Scientist: The target is a Bacteroidota acid phosphatase of HAD subfamily IIIB: MTISFDLDDTLIPGVKRFNTEPQTFLQKLCGIEKLRLGTIDLIQTLQAQGHTIFIYTTSFRKTRKIWWTFRSYGIKPDKIINQTIHEKILGENRKYYSKYPPAFAIDIHIDDSKGVEMEGNRFNFKTIIIAEDNPNWTEFILNTISA

The starting antibody Fv is: VH: DVQLQESGPSLVKPSQTLSLTCSVTGDSPYELPLSWIRKFPGNRLEYMGYVALTGATKYNPSLKSRISITRDTSKNQYYLDLNSVTTEDTATYYCANYGLTYWGQGTLVTVSA VL: DIVLTQSPATLSVTPGNSVSLSCRASQSVSNYLHWYQQKSHESPRLLIKYASTRESGIPSRFRGRGRGTRFRLSINSVETEDFGMYFCQQDNRFPFTFGGGTKLEIK

The predicted pose of the binder on its target:
Amino acid sequence: MTISFDLDDTLIPGVKRFNTEPQTFLQKLCGIEKLRLGTIDLIQTLQAQGHTIFIYTTSFRKTRKIWWTFRSYGIKPDKIINQTIHEKILGENRKYYSKYPPAFAIDIHIDDSKGVEMEGNRFNFKTIIIAEDNPNWTEFILNTISA
Amino acid sequence: DVQLQESGPSLVKPSQTLSLTCSVTGDSPYELPLSWIRKFPGNRLEYMGYVALTGATKYNPSLKSRISITRDTSKNQYYLDLNSVTTEDTATYYCANYGLTYWGQGTLVTVSA
Amino acid sequence: DIVLTQSPATLSVTPGNSVSLSCRASQSVSNYLHWYQQKSHESPRLLIKYASTRESGIPSRFRGRGRGTRFRLSINSVETEDFGMYFCQQDNRFPFTFGGGTKLEIK
């Protein structure tokens, strides 16, 4: 299955706050963004189960920056979709969607936003929404995907 | 609104490749992730697969290595190829968007010696 | 593959009466169960998405309910234009699958 993750407020703290993975001194020195606690184990577990893992974000962060961020934690996403790639692939239709996982053959998109869930219902794509304060968010995802 | 139209031959001989085209037109000038579905005699529907805007595909395992779905980005057309057909592939073939909200009219393909 | 079993296979009804169609899934599909109508010589038409949400333009006499493995489509006060085939479809897990259909016909 191809599974995508949002970045901001899902895996990277923005306005939402959650516990984060420890950083090395070099990560801190280089200003590597903090990553939600449990992300490393979750992505590695899903990839070991044979799933393909994408990052799908509305931010304009360069894909190389996102790649470096995940690689510094020992994670290798299979593909990164930023806002620039989203707009290029959707073309003139980019105005109608904040995200459209079917354009990229994504089976399930994981996000923190109820707005993205509403888009999934409207445009017929599957989402898993995780709460800021859910300490069992990784187990919730694993159980939902295996069901 | 978006309109979908299937076209292609209505008769195919066993062992040949079934080839169909889906043309997308309408007021919206956008490209669609596009699905192919077929309806057998006796009203059984089968989801065959889809192609994403990137060209990535997902196929029903029942069709495995026989199916190919492609798109031509310059023509807003989508293609279904089904190899090595038998009489069991006789069906009405539909194209539809990913969400299955817009359907073509369907085209009957008969596989007969 | 998730098997969707529709019952009854044929349902005869006098216009004005109400009916209920059943769809059972071999494993949970959550609410990712959709209902389609197909009349003779027409393409399938989406009626209900996500078990219970009517598609735009669908009359209120069509109502869906259910979650998990058991789903129903109700048609209150059947009209002559409602006769035809009805299919349930799941998109919870690939490959997406359809039920065998229920034929709604005039009694």

Where do they meet?

Colleague: The heavy chain covers target I89, N93 and the stretch from Y100 to D107, while the light chain meets target G120, N121, N124 and K126. Numbering is sequential along each chain. Every structure and binding outcome here is computed, not measured.

Scientist: The first step is heavy P33→L + Y50→K + T54→N. P33 rests on target Y100 and P102, and Y50 on target A105. T54 contacts target I89 and F104 and makes a backbone hydrogen bond with A103. Does the antibody bind better?

Colleague: No, it is predicted to bind far worse, with no reliable pose. Several contacts are disturbed together, so no single mutation takes the blame.

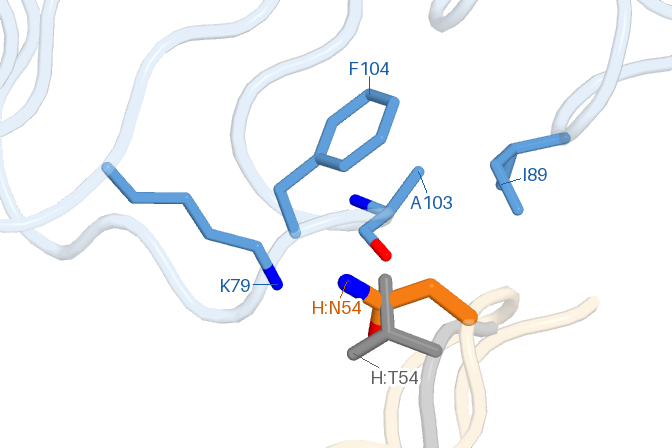
Heavy T54→N near target I89, A103 and F104, with the old side chain gray, the new one orange and the target blue. Each close-up shows one of several predicted models, with close polar atoms joined by dashes; the text counts only contacts that most of the models share.

Scientist: Heavy G99, in CDR-H3, grazes target N124. Is G99→N an improvement or a regression?

Colleague: A predicted regression. Asparagine lies against target N124, but glycine's small size or backbone freedom may matter more.

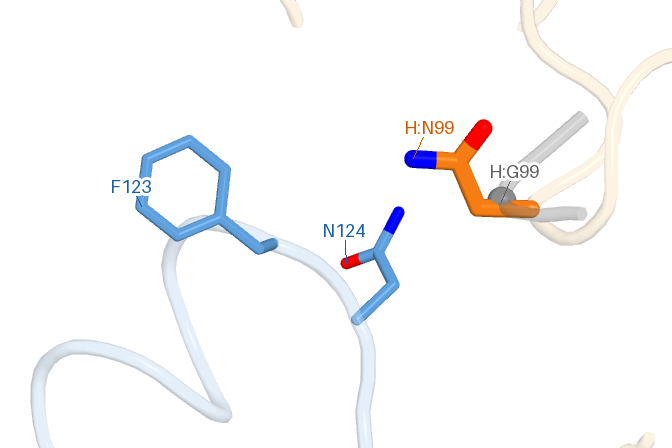
Heavy G99→N beside target F123 and N124.

Scientist: Could heavy P29→R + heavy T54→R + light R93→I weaken the interaction? P29 has no steady contact, T54 sits on target I89 and F104, and R93 brushes target S146 and A147.

Colleague: Yes, it likely weakens it greatly. No dependable pose emerges. Arginine may be too long for heavy position 54, though this step doesn't isolate it.

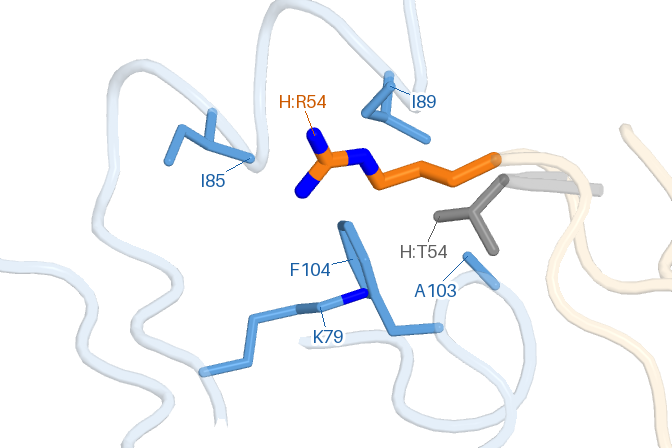
Heavy T54→R near target I85, I89 and F104.

Scientist: At that same spot, does heavy T54→Y alone weaken binding?

Colleague: Yes, severely in the prediction, and the antibody cannot be placed with confidence. The ring probably lacks room beside target I89 and F104.

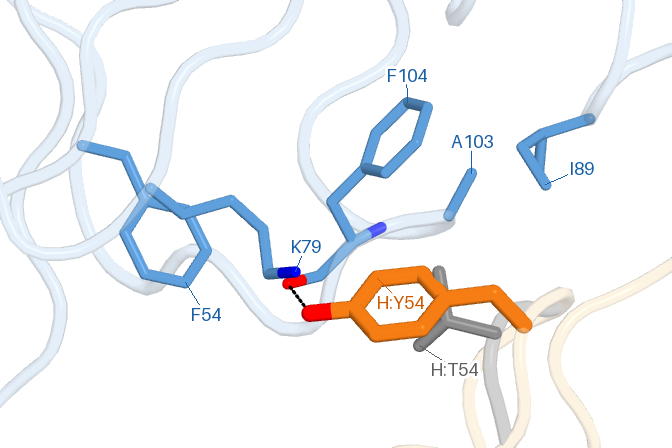
Heavy T54→Y near target I89, A103 and F104.

Scientist: Heavy Y50 contacts target A105, and light Y32 target K126. Is binding better with heavy Y50→M + light Y32→W?

Colleague: No, it is modelled as about the same, so the start remains the baseline. Methionine only skims target P102, while tryptophan covers target F125 and K126. Loss and gain may cancel.

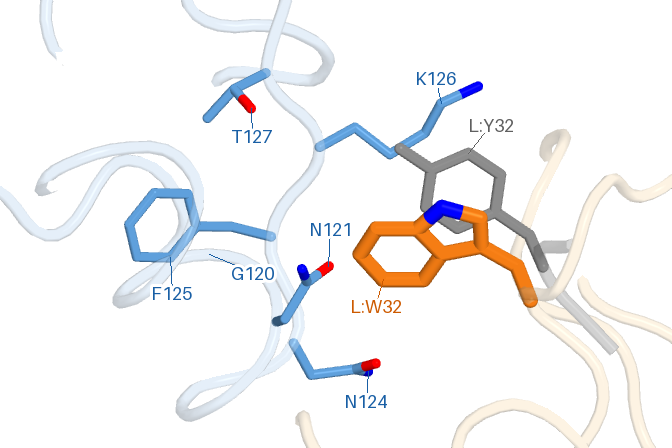
Light Y32→W beside target F125 and K126.

Scientist: Heavy K58 forms a salt bridge with target D107, and heavy G99 grazes target N124. Light Y50 contacts target N121 and hydrogen-bonds to G120 and N124. Is heavy K58→N + heavy G99→L + light Y50→E an improvement or a regression?

Colleague: A large predicted regression, without a trustworthy pose. Removing the salt bridge's positive charge could contribute, but so could either other mutation.

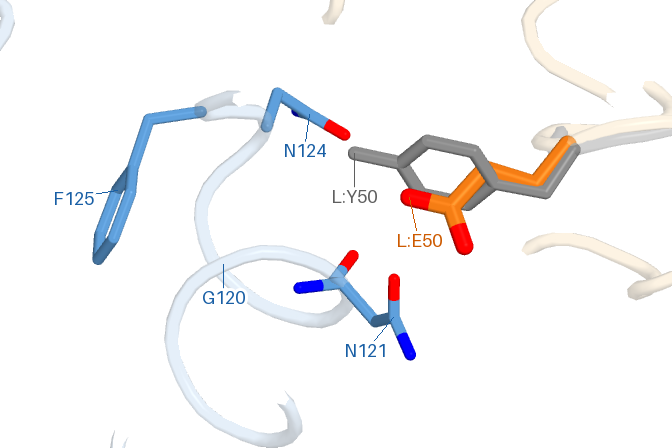
Light Y50→E, laid onto the earlier pose, near target G120, N121 and N124.

Scientist: Light D91, in CDR-L3, makes no lasting target contact. Could D91→S weaken the interaction?

Colleague: Unlikely; it is expected to strengthen it, and this becomes the baseline. Serine makes no steady contact either, though heavy K58 gains a hydrogen bond to target T2. The benefit looks indirect, perhaps from removing a charge near the interface.

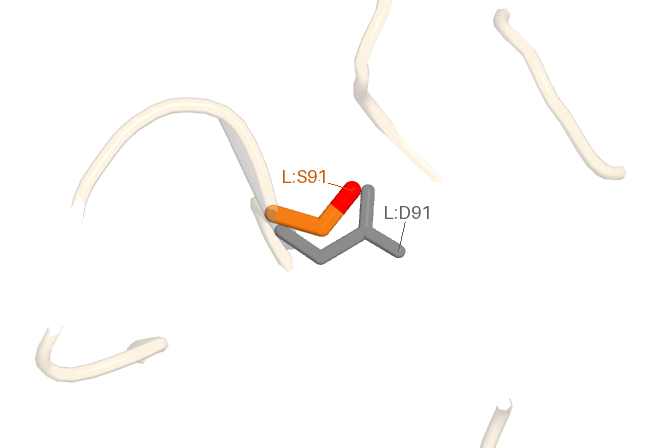
Light D91→S, with no target residue close enough to draw.

Scientist: Heavy E31 hydrogen-bonds through its backbone to target N93, and heavy L53 does so to target A103, which it also leans on. Is binding better with E31→S + L53→M?

Colleague: No, it is computed to be about the same, and neither is kept. Both bonds survive, as backbone bonds can when side chains change. Methionine adds target L90 and Y100, but heavy K58 loses target T2.

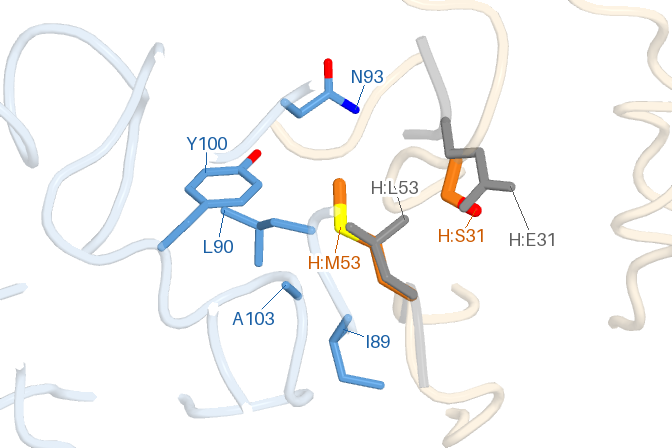
Heavy E31→S + L53→M near target L90, N93, Y100 and A103.

Scientist: Back to heavy T54, against target I89 and F104. Is T54→I better or worse than the baseline?

Colleague: Worse, by prediction. Isoleucine retains those contacts and the backbone bond, but heavy A52 loses target F104 and heavy K58 loses target T2. Even modest extra bulk, or losing the hydroxyl, seems to unsettle CDR-H2.

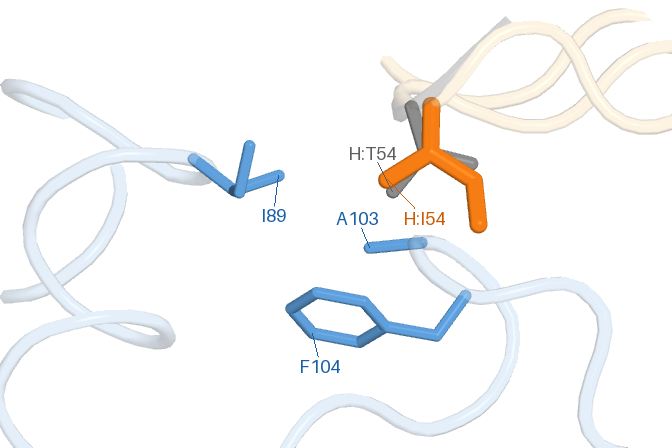
Heavy T54→I beside target I89, A103 and F104.

Scientist: Heavy E31 has its backbone bond to target N93, while light Y50 bonds to target G120 and rests on N121. Is heavy E31→K + light Y50→Q an improvement or a regression?

Colleague: A predicted improvement, and both carry forward. Lysine keeps the backbone bond, glutamine keeps only the contact with target N121, and heavy L53 gains target I89 and L90. That hydrophobic packing may help, but neither mutation earns the credit alone.

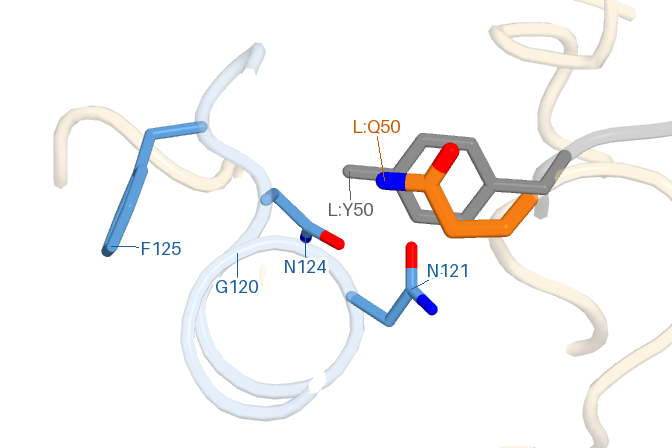
Light Y50→Q near target G120, N121 and N124.

Scientist: Could heavy P29→M + light Q50→Y weaken the interaction? P29 has no stable partner, and Q50 lies on target N121.

Colleague: Yes, it is expected to. Methionine brushes target N93 and Y97, tyrosine stays on target N121, and heavy S28 and light K49 gain contacts. None of that explains the decline.

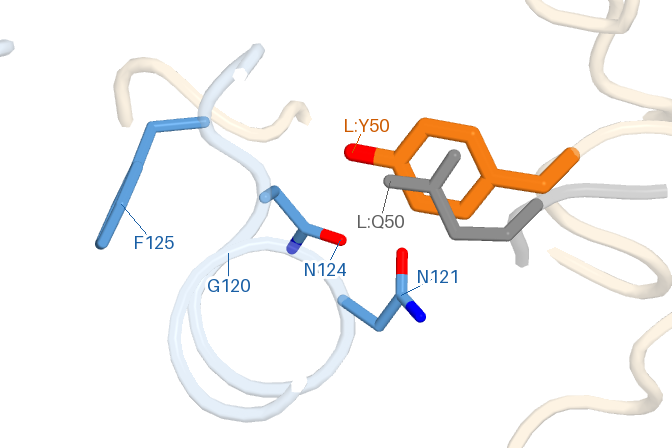
Light Q50→Y near target G120, N121 and N124.

Scientist: Light N92 hydrogen-bonds to target K126 through both backbone and side chain. Does N92→R weaken binding?

Colleague: No, predicted binding looks unaffected, and the baseline stays. Arginine bonds to the backbone of target T144, while light S91 picks up target K126, possibly compensating.

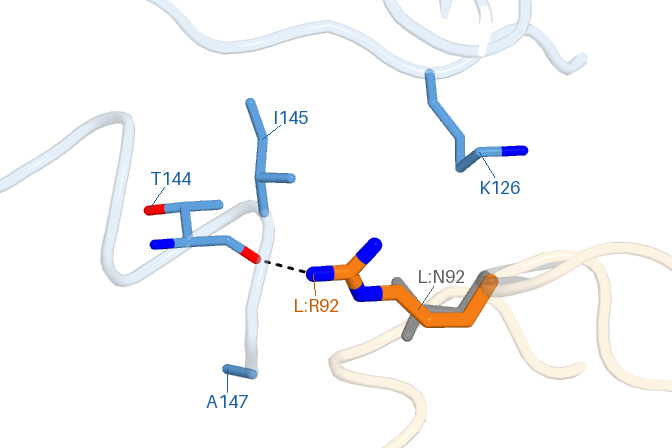
Light N92→R near target K126 and T144.

Scientist: Light F96 has no consistent target contact. Is binding better with F96→Y?

Colleague: No, it is modelled as about the same, so it isn't adopted. Heavy A52 gains target A103, but the added hydroxyl finds no steady partner on the target.

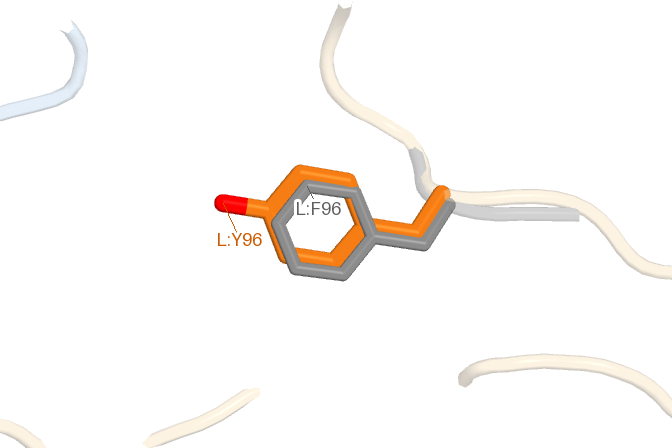
Light F96→Y, with no target residue within drawing distance.

Scientist: What about light N92→F + F94→L + F96→Y? Of these, only N92 steadily engages the target, at K126. Improvement or regression?

Colleague: A computed improvement, and all three join the baseline. Their contacts are faint: F92 with target M1, K126 and T144, L94 with target D107, and Y96 with target K126. However, light K49, Q50 and T53 gain hydrogen bonds to target N121, suggesting a better seated light chain.

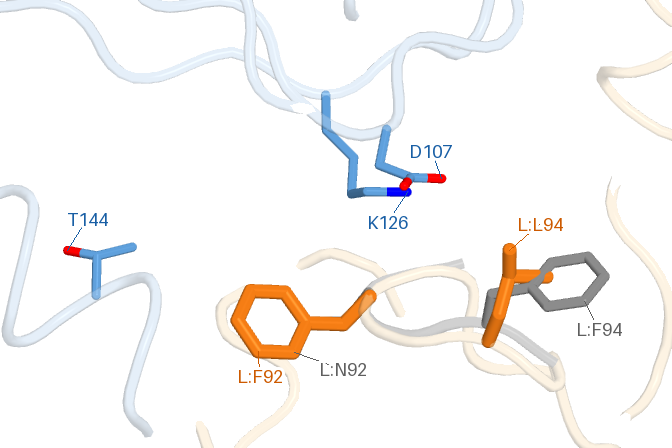
Light N92→F + F94→L near target D107, K126 and T144.

Scientist: Heavy L53 nestles against target I89, L90 and A103. Light Y32 lies on target K126 and bonds to the backbone of T127. Could heavy L53→F + light Y32→E weaken the interaction?

Colleague: Yes, the predicted loss is large. Phenylalanine trades target I89 for Y100, and glutamate keeps target K126 but loses T127. Light Q50 and T53 also lose hydrogen bonds. Any attraction between glutamate and lysine apparently cannot make up for this.

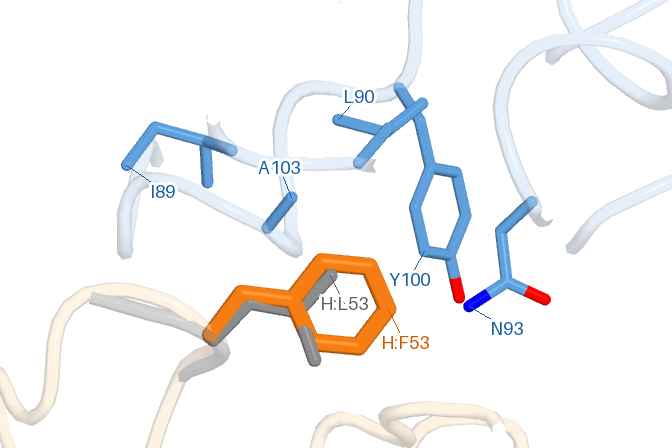
Heavy L53→F among target I89, L90, Y100 and A103.

Scientist: Does heavy Y50→S + heavy G99→L + light Y32→F weaken binding? The first touches target A105, the second grazes target N124, and the third holds target K126 and T127.

Colleague: Yes, greatly, according to the prediction. Serine loses contact, leucine presses on target N124, and phenylalanine lacks the hydroxyl to bond with target T127. Heavy L53 also leaves target I89 and L90, so the damage may be spread across both chains.

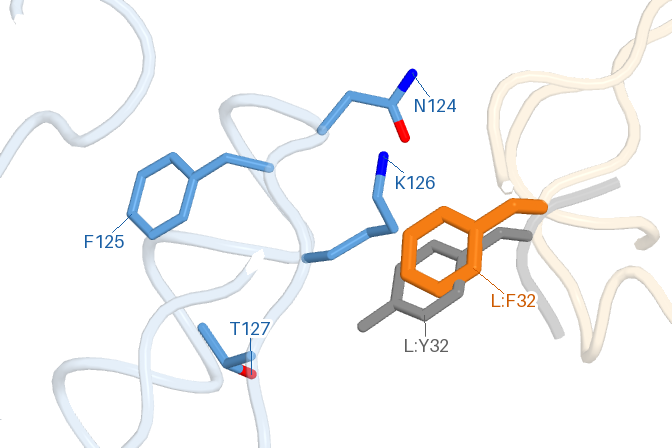
Light Y32→F beside target K126 and T127.

Scientist: Light Y32 holds target K126 and T127, and light R93 bonds to the backbone of target I145. Is binding better with Y32→R + R93→S?

Colleague: No, it is predicted to be worse. The pose shifts, with R32 bonding to target N121, N124 and F125, and S93 skimming target K126. Heavy Y50 and light K49 lose their contacts, which may outweigh the new bonds.

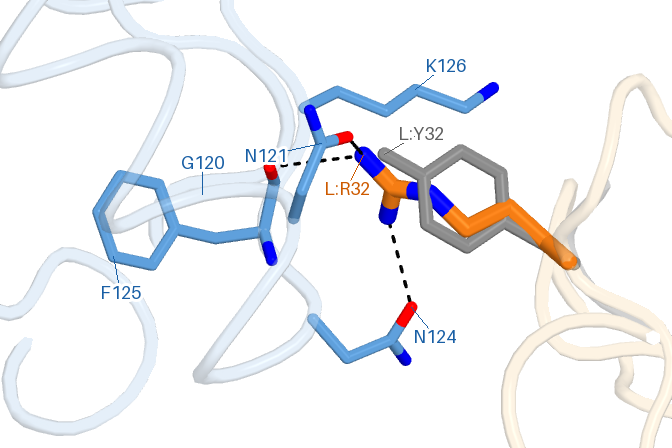
Light Y32→R near target N121, N124 and F125, with the old binder laid onto the new pose.

Scientist: Which design is best overall?

Colleague: The one with heavy E31→K and light Y50→Q + D91→S + N92→F + F94→L + F96→Y. It has a confidently modelled interface and is predicted to bind far better than the start: VH: DVQLQESGPSLVKPSQTLSLTCSVTGDSPYKLPLSWIRKFPGNRLEYMGYVALTGATKYNPSLKSRISITRDTSKNQYYLDLNSVTTEDTATYYCANYGLTYWGQGTLVTVSA VL: DIVLTQSPATLSVTPGNSVSLSCRASQSVSNYLHWYQQKSHESPRLLIKQASTRESGIPSRFRGRGRGTRFRLSINSVETEDFGMYFCQQSFRLPYTFGGGTKLEIK

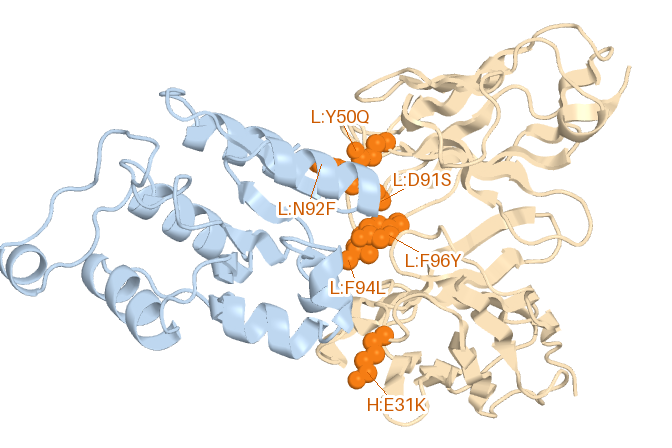
The final complex, with the target pale blue, the binder pale orange and the mutated side chains as orange spheres.

Scientist: So what does this target want from a binder?

Colleague: The predictions favor a compact CDR-H2, with heavy A52, L53 and T54 against target I89, L90 and A103 to A105, anchored by backbone bonds to A103. Around it, heavy P33 and Y98 cover target P102, and the positive heavy K58 pairs with target D107.

On the light chain, they favor polar K49, Q50 and T53 around target N121, an aromatic hydrogen-bond donor at 32 beside target K126, and serine over aspartate at 91. They argue against replacing heavy T54 or enlarging heavy G99, and extra contacts alone do not promise better predicted binding.